# A minibinder against an HPt domain protein from Elstera

The target was a protein from Elstera containing a histidine phosphotransfer (HPt) domain. Its site was a largely helical surface on which aliphatic and aromatic side chains lay among small residues and charged groups. All structures and binding effects described here were inferred by computation rather than observed.

Target sequence: MQATALEARDQRSFGRRTLLDTNQLSELRNILSPCDLRKLIGDVIGVVQQCTRAIRSTRGRATADTLRNAYDLYGTAASFGLMPLASAAERVVSTAKTGDGPQPLSVQARELVSVGETTVEALLVWIDQAAPEKAA

Starting binder, 82 residues: SRRRILERLLEVQEELADEDDPELVGDVMDEVIEAVDEEMSPDDEAARFIKRPLRVISDLARDSGIGRVTLRLLIKTVKFLV

The binder presented two helices. Helix 3 ran from target Q24 and E27, across G75, A78 and S79, to Y71, Y74 and K97. Helix 4 covered target I31, L32, L40, D43 and V47. Both chains began with a phenylalanine at position 80. Every substitution was made in the binder, and each mutant was compared with its parent, the best design up to that point.

## The ends of the contact helices

The interaction made by the L81→I mutant was predicted to keep about the strength of the parent. At the end of helix 4, leucine had rested against target I31 and L32, whereas isoleucine reached only I31. The L32 contact therefore seemed to contribute little, and the parent was retained.

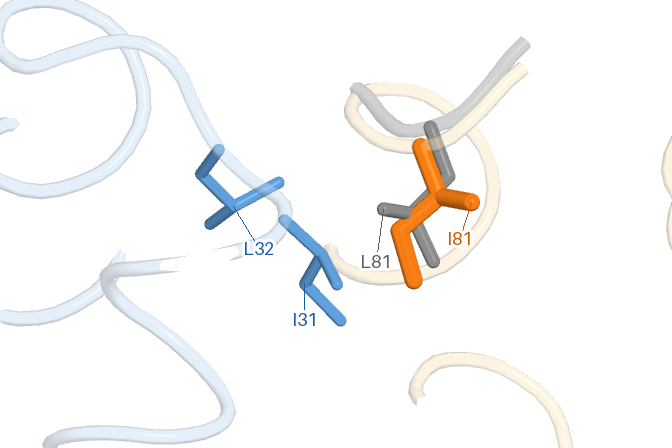
L81→I beside target I31 and L32, with the old side chain gray, the new one orange and target residues blue. Throughout, dashed lines are the polar contacts of just the one model drawn; a bond that most other predictions lack is treated as absent in the text.

Computed affinity following L60→F turned out lower. Leucine in helix 3 had packed against target Y71 and Y74; phenylalanine kept both and extended to V93. The contacts alone did not explain the loss, although a rigid ring may have fitted the tyrosines less comfortably.

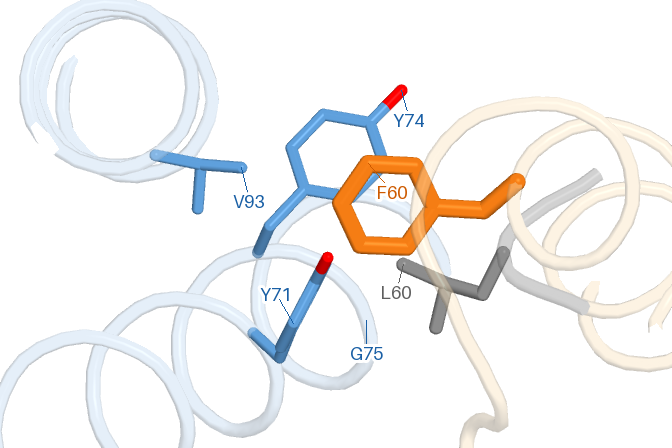
L60→F with target Y71, Y74 and V93.

According to the prediction, E45→P made the binder better at holding the target. Glutamate, early in helix 3, had only grazed target N30 and I31, while proline packed against I31. Nearby, binder F49 exchanged target F80 for E27 and I31, and binder F80 lost target L32. Proline is well tolerated near the start of a helix, and its nonpolar ring plausibly suited I31 better than a carboxylate. This mutant became the parent.

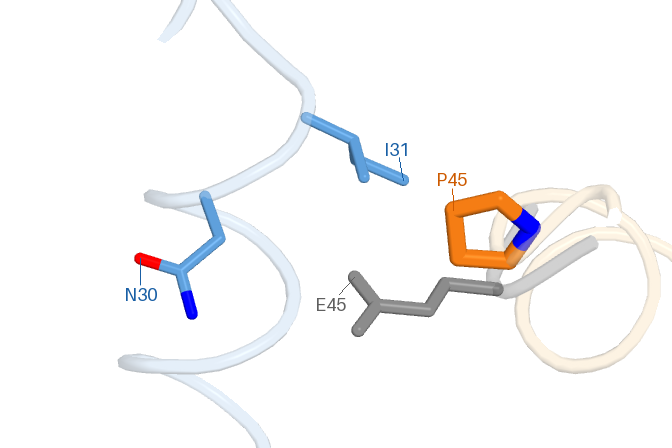
E45→P beside target N30 and I31.

## The central surface and its polar rim

The mutant combining V56→T, S64→Q, K76→R and F80→R was predicted to bind the target worse. T56 retained target G75 but lost A78, and Q64, in the loop, remained peripheral. Both arginines formed salt bridges with target D43, but position 76 no longer packed against it, and position 80 lost target L40. Ion pairing may have been a poor exchange for nonpolar packing, though no substitution was isolated.

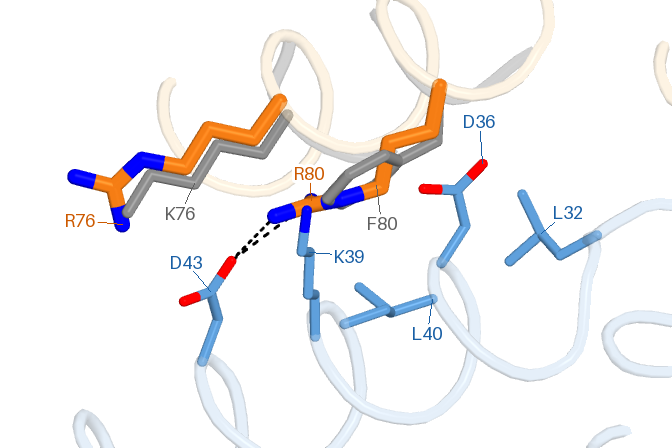
F80→R and K76→R with target D36, K39, L40 and D43.

It seemed from the model that A46→S, V56→T, T70→S and L81→M left affinity much lower. S46, like alanine, scarcely met target I31. T56 again lost target A78, S70 gave up packing against G75, and M81 kept I31 without L32. Because glycine and alanine project so little, the binder probably had to supply the nonpolar bulk over target G75 and A78, and the substitutions at 56 and 70 each removed a methyl group.

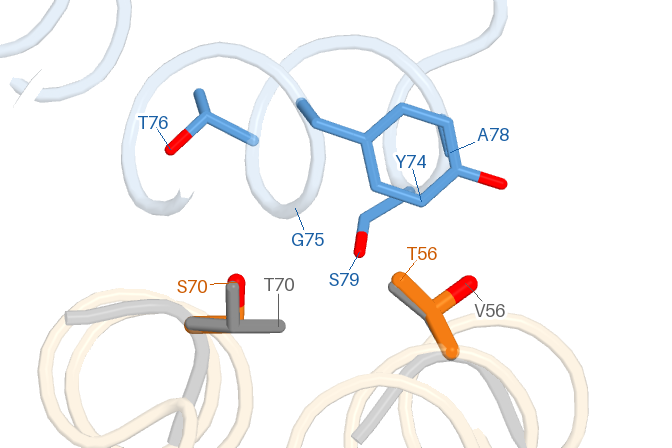
V56→T and T70→S over target G75, T76, A78 and S79.

The modelled interaction of the R52→K mutant roughly matched that of the parent. Arginine in helix 3 had packed against target Q24 and S79 and hydrogen-bonded to Q24 and the A78 backbone. Lysine preserved only the Q24 hydrogen bond, suggesting that a long, positive donor was sufficient. The parent kept arginine.

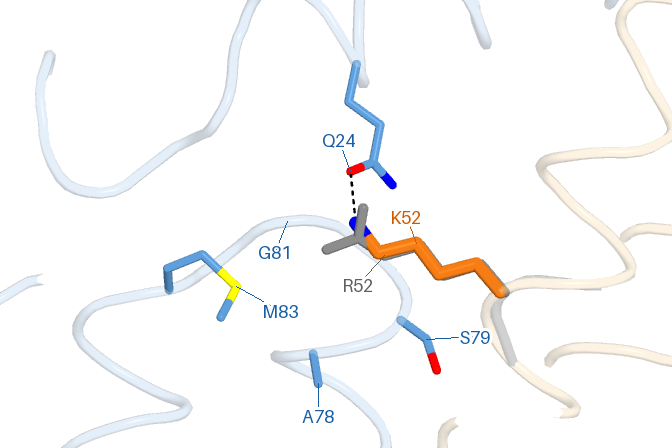
R52→K with target Q24, A78 and S79.

Predicted affinity following L73→F turned out far lower. This helix 4 leucine had sat among target D43, V47, T76 and F80. Phenylalanine touched all of them and added V44, while binder K76 gained target L40. The ring was probably too bulky or wrongly shaped for the space, despite having more neighbours.

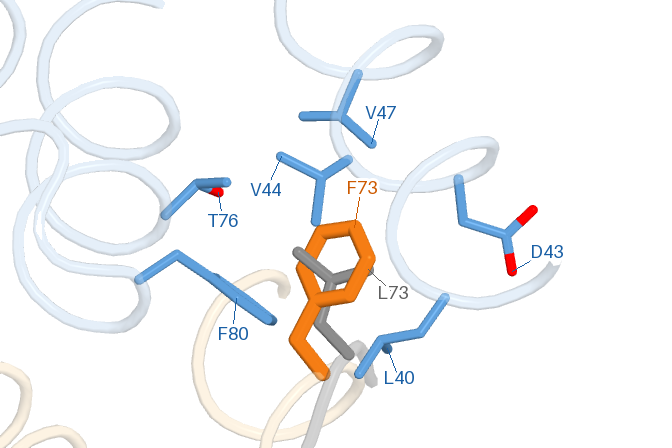
L73→F among target D43, V44, V47, T76 and F80.

## Helix 3 and the adjoining loop

According to the calculation, R52→Y, L60→N, G65→R and V69→I made the binder much worse at holding the target. The complex could not be modelled reliably, so the new contacts were unknown. The substitutions had removed the arginine bonded to target Q24, replaced the leucine against Y71 and Y74 with an amide, filled out a loop glycine and added bulk near V47 and D72. Any of these could have contributed.

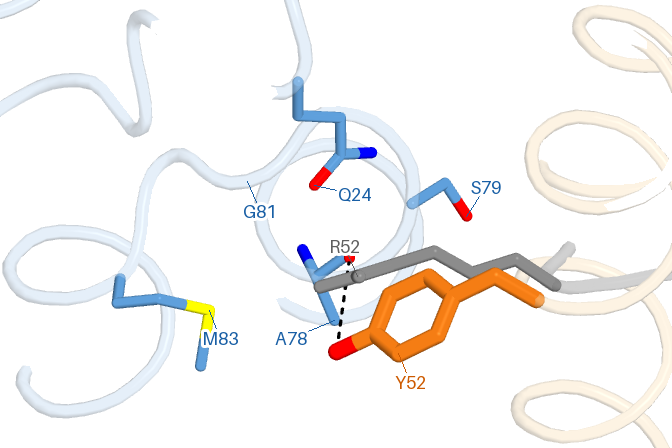
R52→Y with target Q24, A78 and S79.

The mutant carrying R52→F, D63→K, F80→E and L81→Y was expected to bind far worse, and its placement was also uncertain. In the parent, D63 had paired with target K97 and binder F80 had lain against D36, K39 and L40, so both replacements risked bringing like charges together. Phenylalanine could not reproduce the hydrogen bonds of R52, and tyrosine demanded more room beside target I31 and L32.

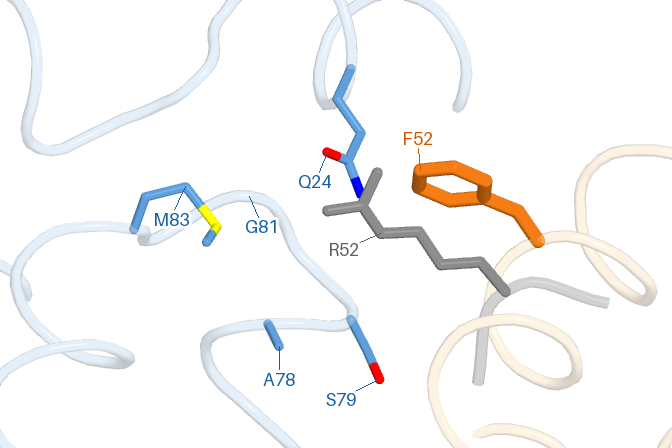
R52→F near target Q24, A78 and S79.

Together, M29→I, P53→M, L60→A and D63→N appeared to leave computed affinity much lower. Position 29, in helix 2, made no lasting target contact in either form, and M53 added target F80 to its S79 contact. Alanine at 60, however, fell short of both target tyrosines, and N63 lost its links to K97, keeping a backbone hydrogen bond with Y71. Losses at this end of helix 3 plausibly outweighed the added packing.

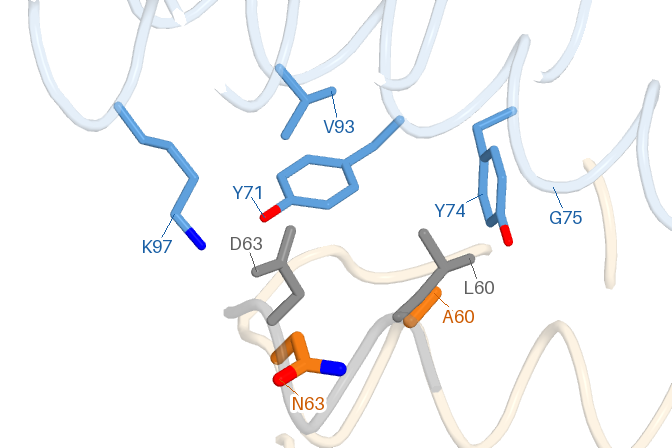
D63→N and L60→A with target Y71, Y74 and K97.

The interaction made by the mutant with F49→S, D63→N, G65→N and L73→M lost much of its predicted strength, and no dependable binding geometry emerged. Serine removed the ring that had covered target E27, L28 and I31, and N63 lacked the charge that had complemented K97. Their effects could not be separated from those of replacing the loop glycine or the branched leucine beside target V47.

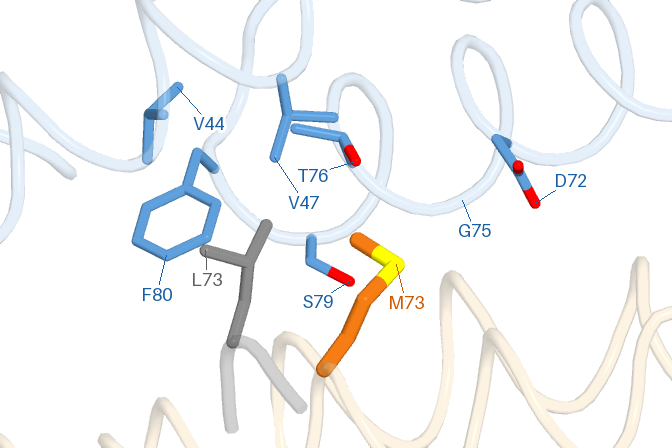
L73→M, superimposed on the parent's pose, with target V47, T76 and F80.

Modelled affinity following V56→T, D63→A, S64→G and L81→Q turned out lower. T56 touched target Y74 and G75 but once more missed A78. A63 kept the backbone hydrogen bonds with target Y71 and K97 without the salt bridge, G64 stayed marginal, and Q81 only brushed I31 and L32. Greater polarity at two nonpolar contacts, together with the lost ion pair, offered a reasonable explanation.

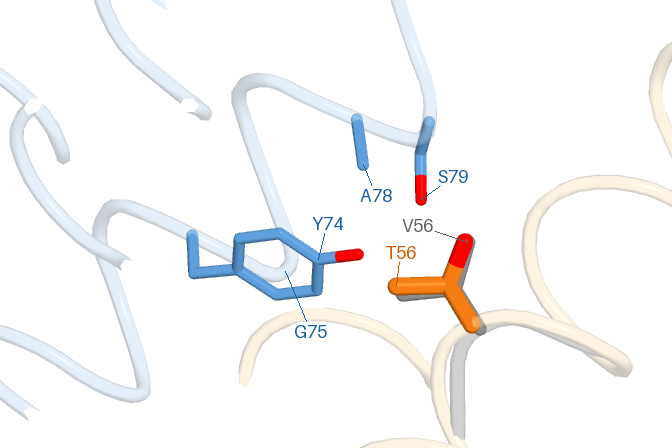
V56→T over target Y74, G75 and A78.

By the prediction, R52→E, L60→K, D63→S and G65→S made the binder far worse at holding the target. No trustworthy arrangement was obtained, leaving only chemical inference. Glutamate could not donate the hydrogen bonds that arginine had made to target Q24 and A78, lysine brought charge to the position facing the tyrosines, and S63 could not form an ion pair with K97. The loop may also have missed the flexibility of glycine.

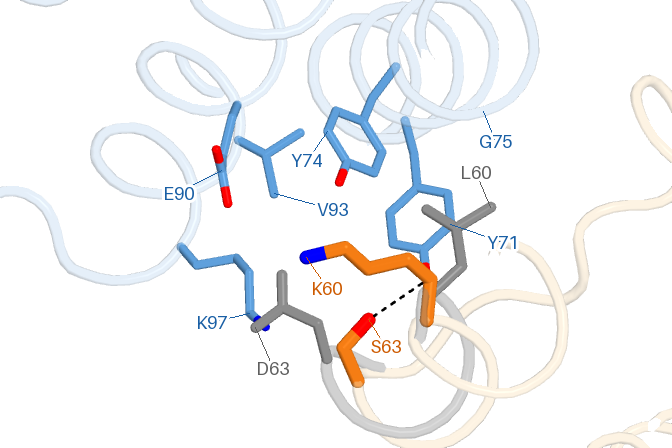
L60→K and D63→S with target Y71, Y74, E90 and K97.

## Helix 4 and its neighbours on helix 3

The mutant combining P53→T, I66→F, V69→T and T70→V was predicted to bind the target better. T69 preserved the packing of valine against target V47 and D72 and added a hydrogen bond to D72, as a hydroxyl beside a carboxylate readily can. V70 still covered target G75, T53 still met S79, and F66 in the loop made no persistent contact.

Elsewhere, binder D63 gained a hydrogen bond to target Y71 and binder P45 reached E27, while binder F49 returned to target F80 from E27 and I31, and R52 ceased packing against target S79. Polarity seemed better matched at 69 and 70, but the gain belonged to the whole set, and all four substitutions passed into the new parent.

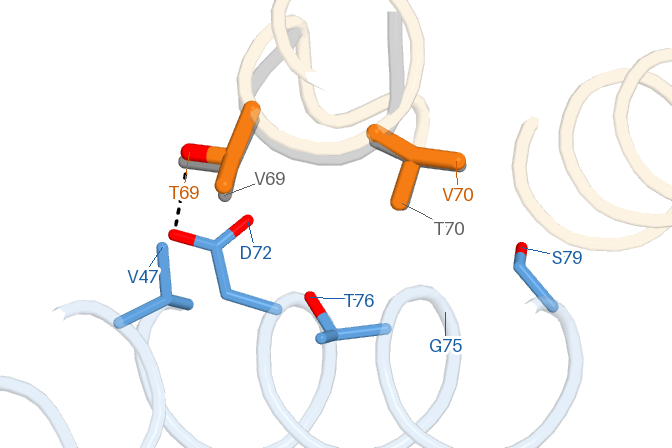
V69→T and T70→V with target V47, D72 and G75.

It seemed that T53→M, D63→N, T69→P and T77→I left predicted affinity lower. M53 and I77 both gained target F80, but N63 lost the K97 salt bridge and the added Y71 hydrogen bond, and P69 lost V47 and the hydrogen bond to D72. Binder L73 and F80 also slipped from target T76 and L40, respectively. The extra nonpolar contact apparently did not compensate.

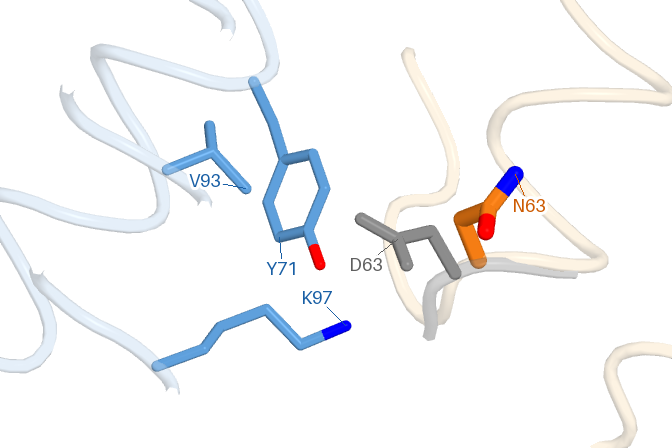
D63→N with target Y71, V93 and K97.

The interaction made by the K76→E mutant kept approximately the computed strength of the parent. Lysine had formed a salt bridge with target D43; glutamate still packed there, despite the like charge. The contacts did not explain this tolerance, though exposed ion pairs often contribute little because water competes for them. The substitution was not carried forward.

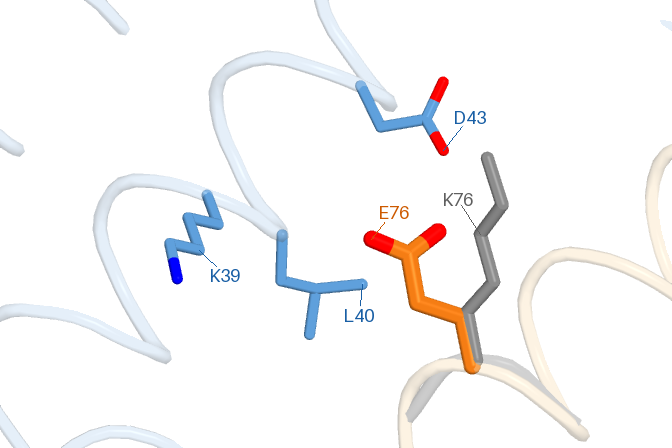
K76→E beside target K39, L40 and D43.

Expected affinity following V56→A, L60→F, D63→A and L73→A turned out far lower, and the binder could not be placed with confidence. The alanines shortened side chains that had met target G75 and A78, K97, and the surface around V47, probably weakening both contact helices at once. L60→F had also been unfavorable alone.

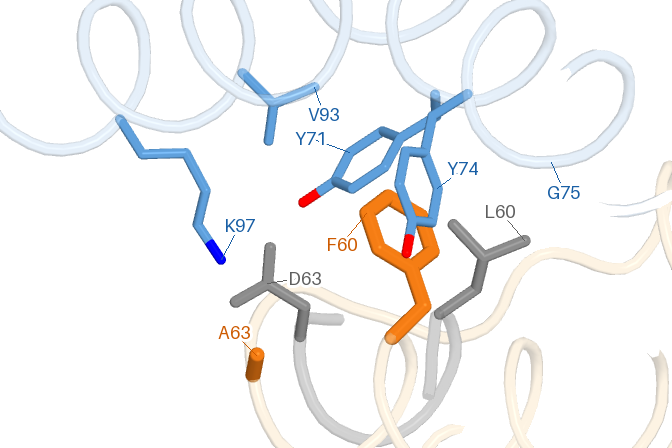
L60→F and D63→A with target Y71, Y74, V93 and K97.

According to the prediction, L73→F, now made in the newer parent, again left the binder much worse at holding the target. The ring added target V44 to the contacts of leucine, while binder T53 lost target S79 and D63 lost its backbone hydrogen bond with Y71. These distant losses suggested that extra bulk on helix 4 disturbed the seating of helix 3.

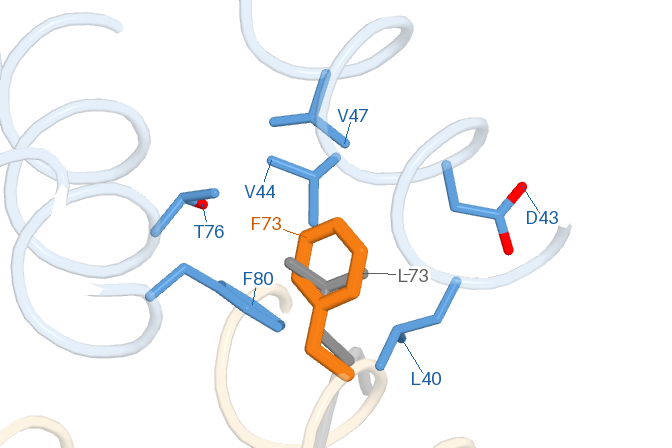
L73→F surrounded by target D43, V44, V47, T76 and F80.

## The interface as a whole

The best design carried E45→P, P53→T, I66→F, V69→T and T70→V. It was predicted to bind far better than the starting binder, and its interface was modelled with confidence.

Final sequence: SRRRILERLLEVQEELADEDDPELVGDVMDEVIEAVDEEMSPDDPAARFIKRTLRVISDLARDSGFGRTVLRLLIKTVKFLV

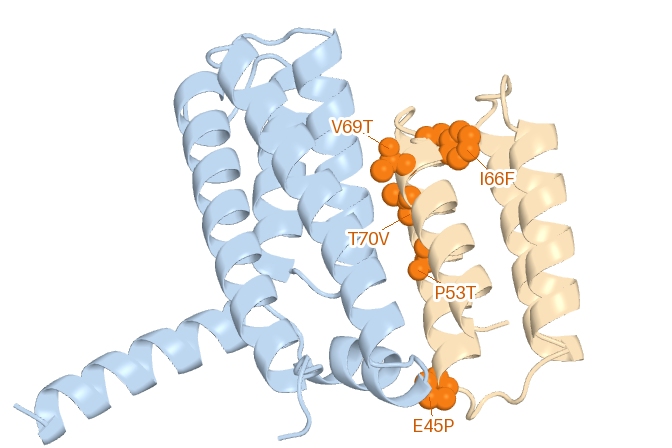
The final complex, with the target pale blue, the binder pale orange and side chains that differ from the start as orange spheres.

The predictions favored nonpolar side chains of moderate size at the center: binder L73 against target V47, T76 and F80, L60 against Y71 and Y74, and valines at 56 and 70 over G75. Binder F49, F80 and P45, with leucine or isoleucine at 81, covered the patch formed by target L28, I31, L32 and L40. The preferred polar partners were arginine or lysine at 52 for target Q24, aspartate at 63 for K97 and threonine at 69 for D72, whereas the charge at 76 mattered little. Only positions 45, 52, 60, 73, 76 and 81 were varied alone, so the other preferences were less certain.

The predictions disfavored phenylalanine at 60 and especially at 73, along with combinations that shrank the nonpolar side chains at 49, 56, 60 or 73, put polar residues at 49, 56, 60 or 80, or removed the acid at 63.